# A nanobody against Coprothermobacter cytidine deaminase

The nanobody covered a patch of Coprothermobacter cytidine deaminase where a helix near the N-terminus lies beside short strands and a turn. This surface mixes charged side chains with hydrophobic ones.

Target sequence: MTNEELIRKYDDLISAAKSARENAVAPFSNFRVGAALLGKSGKVYLGANMEPAVMNLGLCAERTALFSALAQGEKEFEAIAVYAGTEQPGYPCGGCRQVFSDLAPNVLWLLVGDKEVKIETLESMLPNRFVLEDLRR

Starting nanobody: EVQLVESGGGLVQPGGSLRLSCVGSGRISDYFFMGWYRQAPGQEPEFLARIFRSGVTDYADSVKGRFTISRDLAKSTVYLQMDYLKPEDTAVYYCNAASPYGEEPAWGQGTQVTVSS

Computed backbone of the complex, before any changes:
Amino acid sequence: MTNEELIRKYDDLISAAKSARENAVAPFSNFRVGAALLGKSGKVYLGANMEPAVMNLGLCAERTALFSALAQGEKEFEAIAVYAGTEQPGYPCGGCRQVFSDLAPNVLWLLVGDKEVKIETLESMLPNRFVLEDLRR
Amino acid sequence: EVQLVESGGGLVQPGGSLRLSCVGSGRISDYFFMGWYRQAPGQEPEFLARIFRSGVTDYADSVKGRFTISRDLAKSTVYLQMDYLKPEDTAVYYCNAASPYGEEPAWGQGTQVTVSS
């Protein structure tokens, strides 16, 4: 399946991630991210980043979606769309990559930018990792 | 909230064909995708086919080339054409619809397909 076909297939998941971003709570950084996670059951779980004043107690959009899904009994996952409102897509931070490698290792990642969508897996993202940007997420 | 009703199941000889229909009570174009699953006694449910709102289709390897999913949006109906049926295809067939907005998927009541000589 081509990347163009995958983007079209998951068009509603991408739109759901953009909508979820509007619920982000980021009063300190103003960096807002939305995520939409498709479970094997067919249910979509929405996430947005949550940023308290003690920012290391916050939670990224990807993990809010995953933890909500797991708490609701979802066991396996198919795809996640992530949108940060940037022209180029951003990549998940090391924390999100570790959590997903442990709890949802087989998801397809649709990393959504305004000008481009990148299709990744946890394995394929290893060569694209950038230390400074990854550490800041 | 859509209600789904399957029909078209029955008894068929090996090598035969059936077409299942799934009629929704509302607009099926509002759903992310609609699909078909089956469950044989004592087994876990098995994904068969789905069609996304975009028109993109997916098939399980076990039925690829024999089963075809299609839809008629005006009739709020999704179809499963099943050709070259085998005894192993005997199961209850379920239609479902998935929402992009976090709601639970809708499921039909199921229709029995029996492939026997």

Residues are numbered sequentially along each chain, without an antibody numbering scheme. All structures and binding outcomes here were predicted by computer, not measured. Each round was compared with the parent, the best design up to that point.

## Glu103Gln

Glu103, in the binder's CDR3, only grazed target Lys43. Removing its charge reduced predicted binding. The model could not place the variant reliably, but a lost attraction to the lysine may have contributed.

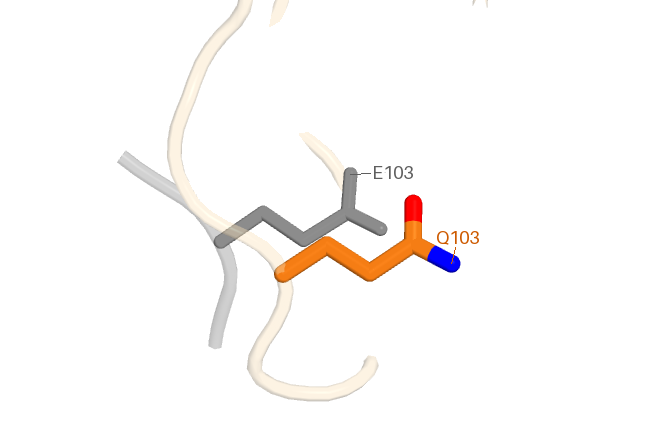
Glu103Gln, with the old side chain gray and the new one orange; target residues, blue in other close-ups, are too distant to be drawn. These views use one predicted model apiece and draw its polar contacts as dashes; only those that persist from model to model count as bonds in the text.

## Phe32Val

In CDR1, Phe32 lay against target Tyr10, Asp12, Leu13, Leu38 and Val44. With valine, the design was far less likely to bind, by the model. No dependable pose emerged, perhaps because valine is too short to reach into this largely hydrophobic patch.

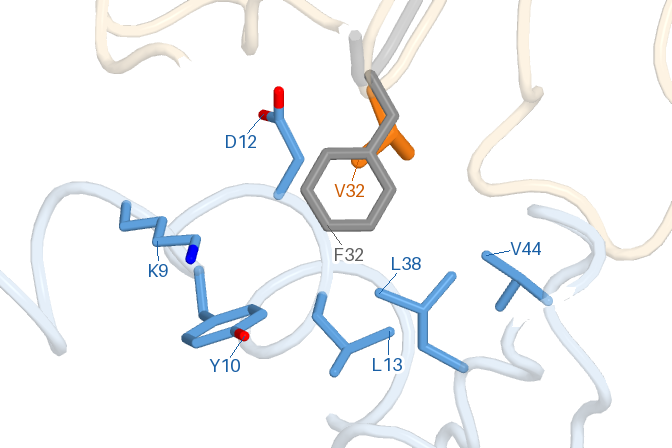
Phe32Val among target Tyr10, Asp12, Leu13, Leu38 and Val44.

## Gly102Val

Gly102 of CDR3 brushed target Lys43 and Val44. The swap was predicted to be severely damaging and left the complex uncertain. A branched side chain may crowd the target or prevent a backbone bend that glycine allows.

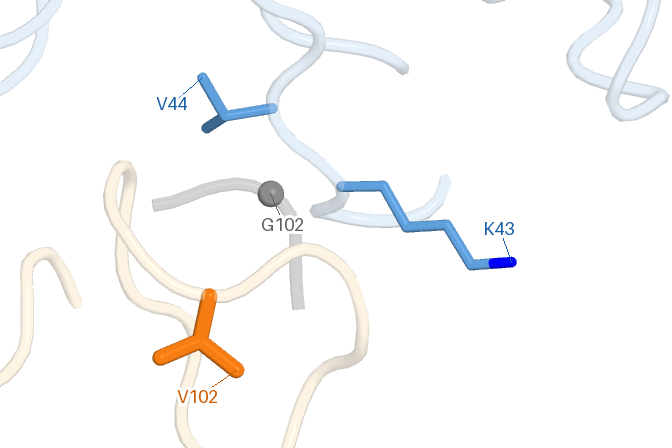
Gly102Val beside target Lys43 and Val44.

## Asn96Thr

Asn96, at the base of CDR3, had no consistent contact with the target. The variant ranked higher and became the parent. Threonine made no lasting contact either, so the interface does not explain the gain; its preference for strands might help support the loop.

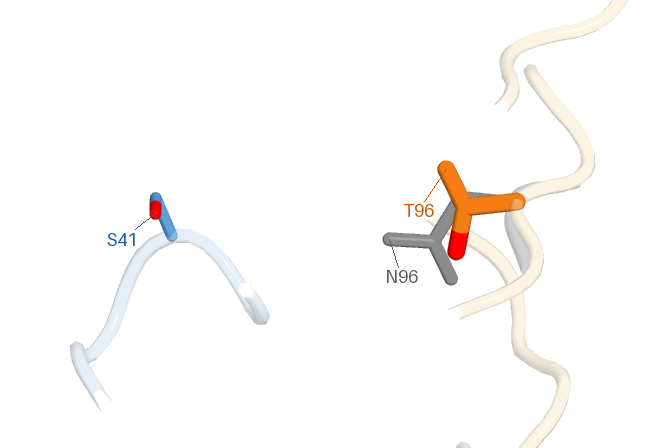
Asn96Thr near target Ser41.

## Pro100Asn

Pro100 in CDR3 rested against target Asp12. Predicted binding fell sharply with asparagine. The variant had no trustworthy placement, possibly because proline's rigid ring had held the loop in shape.

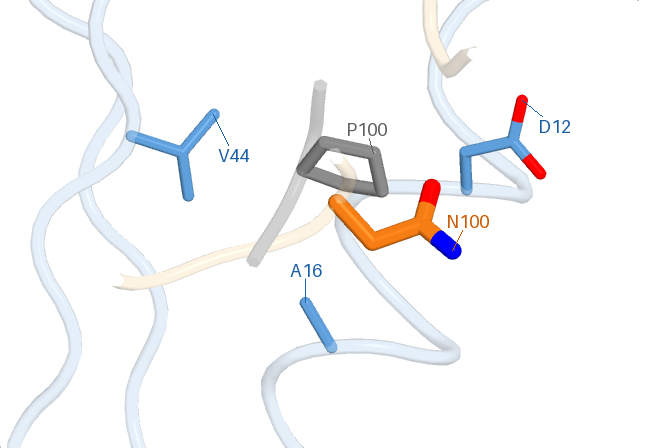
Pro100Asn with target Asp12, Ala16 and Val44.

## Phe32Met

This swap replaced the CDR1 ring that touched target Tyr10, Asp12, Leu13, Leu38 and Val44. Predicted binding improved, and Met32 was carried forward.

Methionine kept only the contacts with Asp12 and Val44. Elsewhere, binder Phe52 gained contact with target Tyr10, while binder Phe33 lost target Gly42. A long, flexible hydrophobic chain may offer the reach valine lacked while letting its neighbors settle differently.

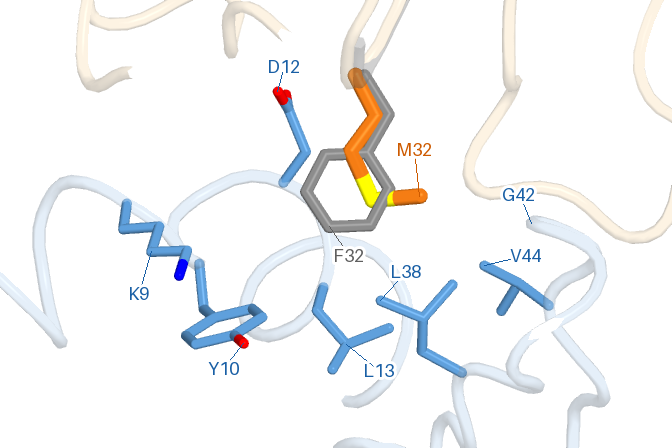
Phe32Met among target Tyr10, Asp12, Leu13, Leu38 and Val44.

## Arg50Asn/Pro100Tyr

Arg50 of CDR2 formed a salt bridge with target Glu78, close to the like-charged target Lys9, and binder Pro100 contacted target Asp12. The double swap ranked far lower. Without a reliable structure, the lost bridge and the altered loop both remained possible causes.

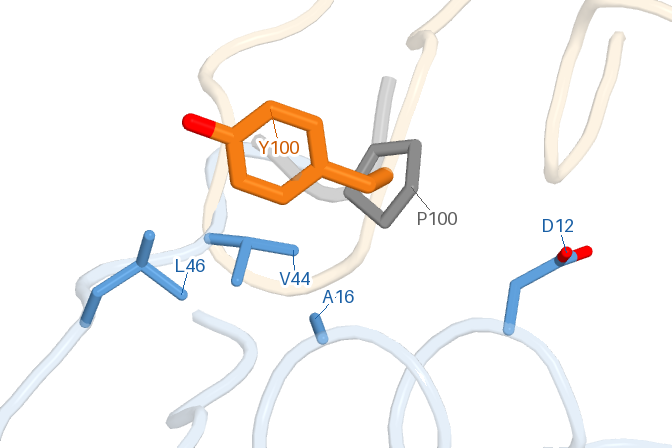
Pro100Tyr, overlaid on the parent's pose, with target Asp12, Ala16, Val44 and Leu46.

## Arg50Val

Here binder Arg50, the partner of target Glu78, was changed alone. The result was greatly inferior by the score, and its binding position was unresolved. The salt bridge was probably worth more than any relief from repulsion by target Lys9.

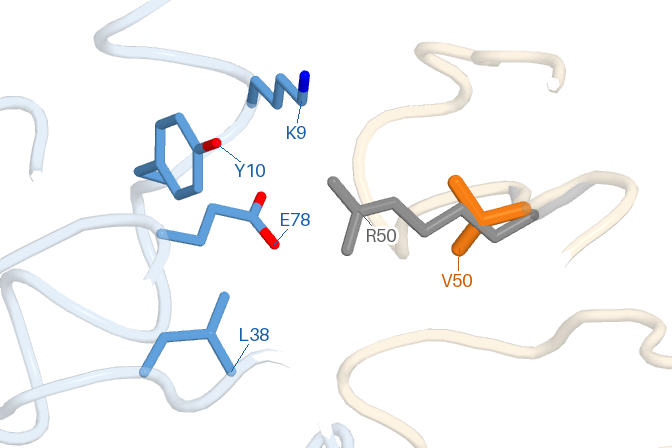
Arg50Val, overlaid on the parent's pose, with target Lys9, Tyr10, Leu38 and Glu78.

## Arg50Tyr/Pro105Glu

Binder Arg50 bridged to target Glu78, while Pro105 in CDR3 sat against target Gly42 and Lys43. Together, the swaps were predicted to be highly damaging. No convincing complex formed in the model. Tyrosine offers bulk without arginine's charge, which fits the earlier losses at this position, although Pro105Glu may also have contributed.

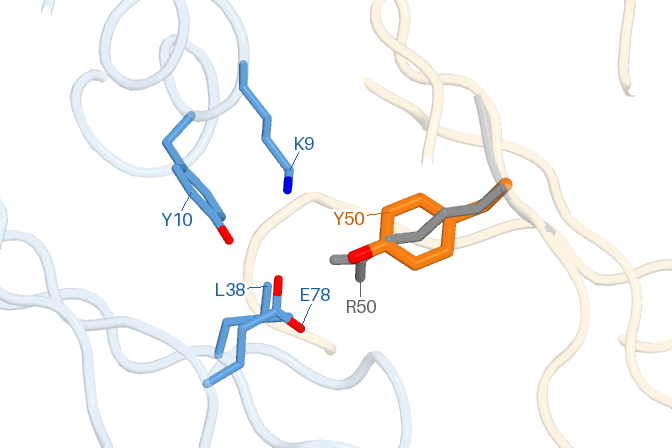
Arg50Tyr, overlaid on the parent's pose, with target Lys9, Tyr10, Leu38 and Glu78.

## Phe52His/Ser99Tyr

Phe52 in CDR2 leaned on target Lys9 and Tyr10, and Ser99 in CDR3 skimmed target Val44. The model judged this variant much less likely to bind and gave it no firm orientation. Histidine's smaller, polar ring or tyrosine's added bulk could have been responsible.

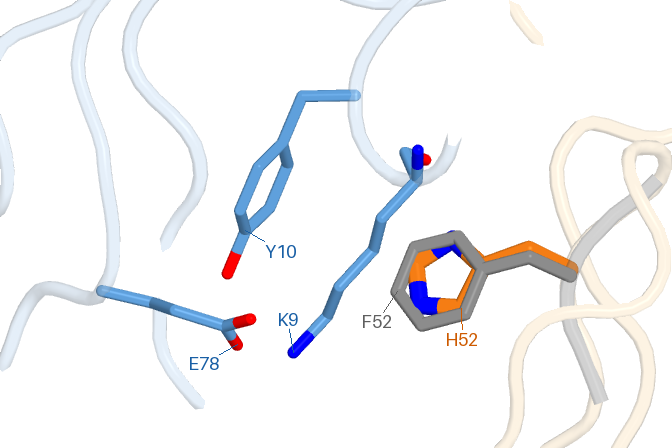
Phe52His with target Lys9, Tyr10 and Glu78.

## Met32Gly

The parent's Met32 touched target Asp12 and Val44. Removing its side chain greatly reduced predicted binding. The pose became uncertain, as with valine, again suggesting that this position needs hydrophobic reach.

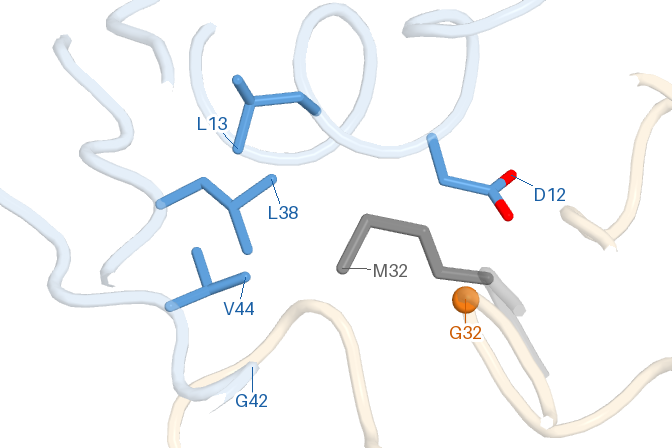
Met32Gly with target Asp12, Leu13, Leu38, Gly42 and Val44.

## Val56Gln

Val56 of CDR2 nestled against target Lys9. The glutamine variant ranked lower.

Gln56 kept that contact and added hydrogen bonds to the backbone of target Glu5 and Lys9. Target Gly42 also regained binder Phe33 but lost binder Pro105. The new bonds may not have repaid the cost of ordering a flexible polar side chain and stripping away its water.

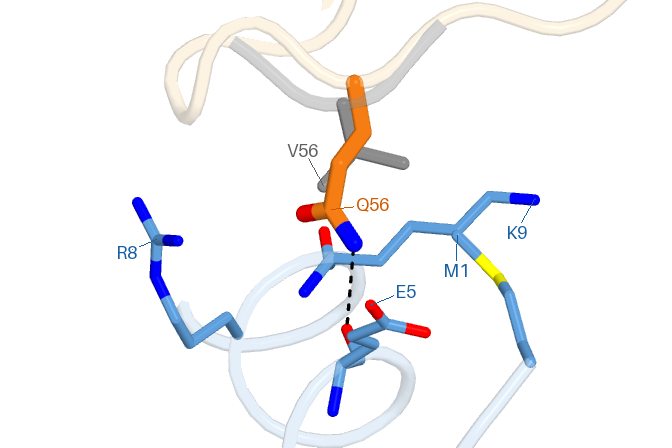
Val56Gln with target Met1, Glu5, Arg8 and Lys9.

## Asp58Glu

Binder Asp58, in CDR2, made a salt bridge with target Lys9 near the like-charged target Glu78. Lengthening it gave a design inferior by the score. Glu58 retained the bridge, remained near Glu78 and added packing against Lys9. These contacts do not explain the decline, though the shorter aspartate may hold the bridge more economically.

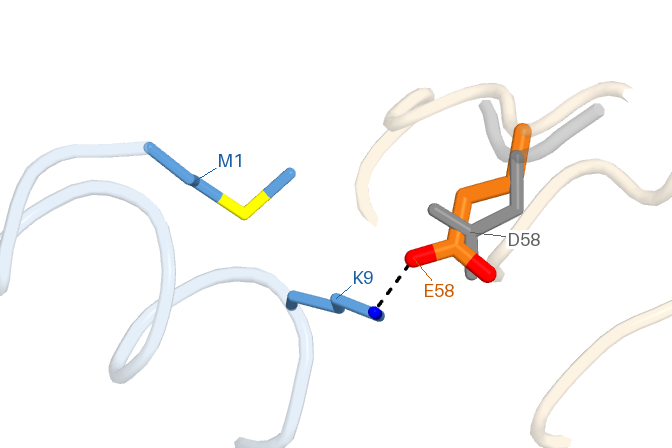
Asp58Glu with target Met1 and Lys9.

## Phe52Leu

Binder Phe52, which contacted target Lys9 and Tyr10, was now changed alone. Predicted binding dropped steeply, and the model found no secure placement. Hydrophobicity alone seemed insufficient: a broad, flat, nonpolar ring may best suit the lysine's chain and the neighboring tyrosine.

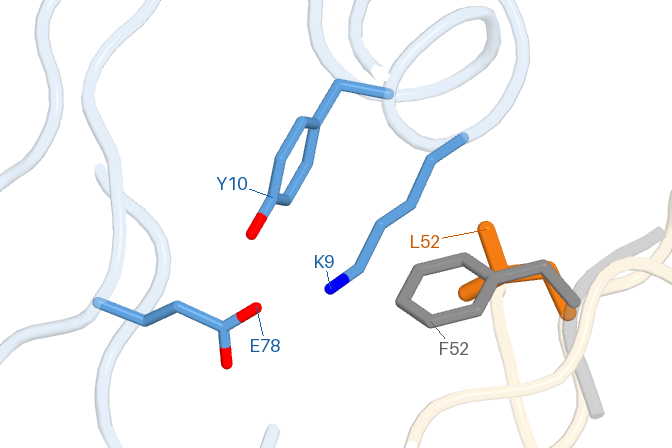
Phe52Leu with target Lys9, Tyr10 and Glu78.

## Ser54Gln/Tyr101Asn

Ser54 in CDR2 touched target Arg8, and Tyr101 in CDR3 lay against target Ala16. The pair was predicted to be advantageous and was kept.

Gln54 contacted target Arg8, Lys9 and Asp11, hydrogen bonding to the Arg8 backbone and to Asp11. Asn101 only brushed target Leu46. Glutamine's reach along the helix is a plausible explanation, but neither swap was tested alone.

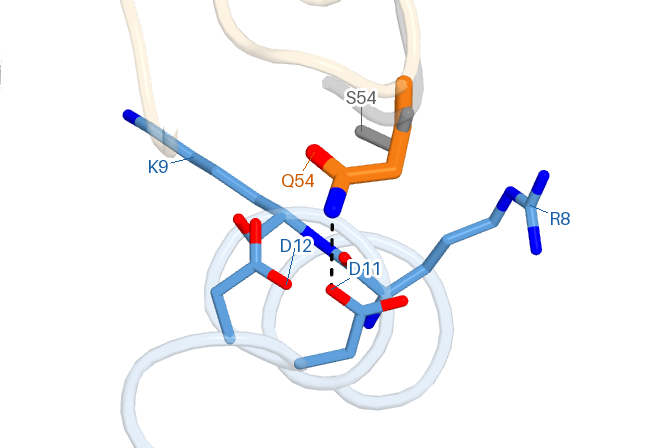
Ser54Gln with target Arg8, Lys9, Asp11 and Asp12.

## What the predictions favor on this surface

The best design carried Phe32Met/Ser54Gln/Asn96Thr/Tyr101Asn. It ranked far above the starting nanobody, and its interface was predicted with confidence.

Final nanobody: EVQLVESGGGLVQPGGSLRLSCVGSGRISDYMFMGWYRQAPGQEPEFLARIFRQGVTDYADSVKGRFTISRDLAKSTVYLQMDYLKPEDTAVYYCTAASPNGEEPAWGQGTQVTVSS

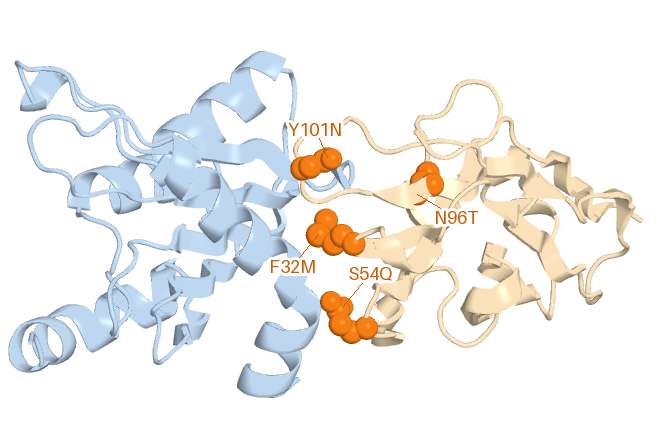
The final complex, with the target pale blue, the binder pale orange and side chains that differ from the start shown as orange spheres.

Along the target's helix, the predictions favor a long, flexible hydrophobic residue at binder position 32, reaching target Asp12 and Val44. They also favor Phe52 against target Lys9 and Tyr10, with compact Val56 beside Lys9. Gln54, introduced together with Asn101, supplied hydrogen bonds to the helix.

The favored charges complement the target's. Binder Arg50 paired with Glu78, and binder Asp58 with Lys9. Binder Arg53 bridged to Asp11 and Asp12, and binder Glu104 to Lys43, though neither was varied.

In CDR3, the predictions favor Thr96 at the base and retaining Pro100, Gly102 and Glu103. Binder Phe33, Ala98 and Pro105 covered target Gly42, while framework Tyr37 hydrogen bonded to the backbone of target Lys40.

The modelled outcomes argue against short side chains at binder position 32, losing the charge at 50 or the ring at 52, and adding bulk at 102. They also caution against chasing contacts: Gln56 and Glu58 each added some, yet reduced predicted binding.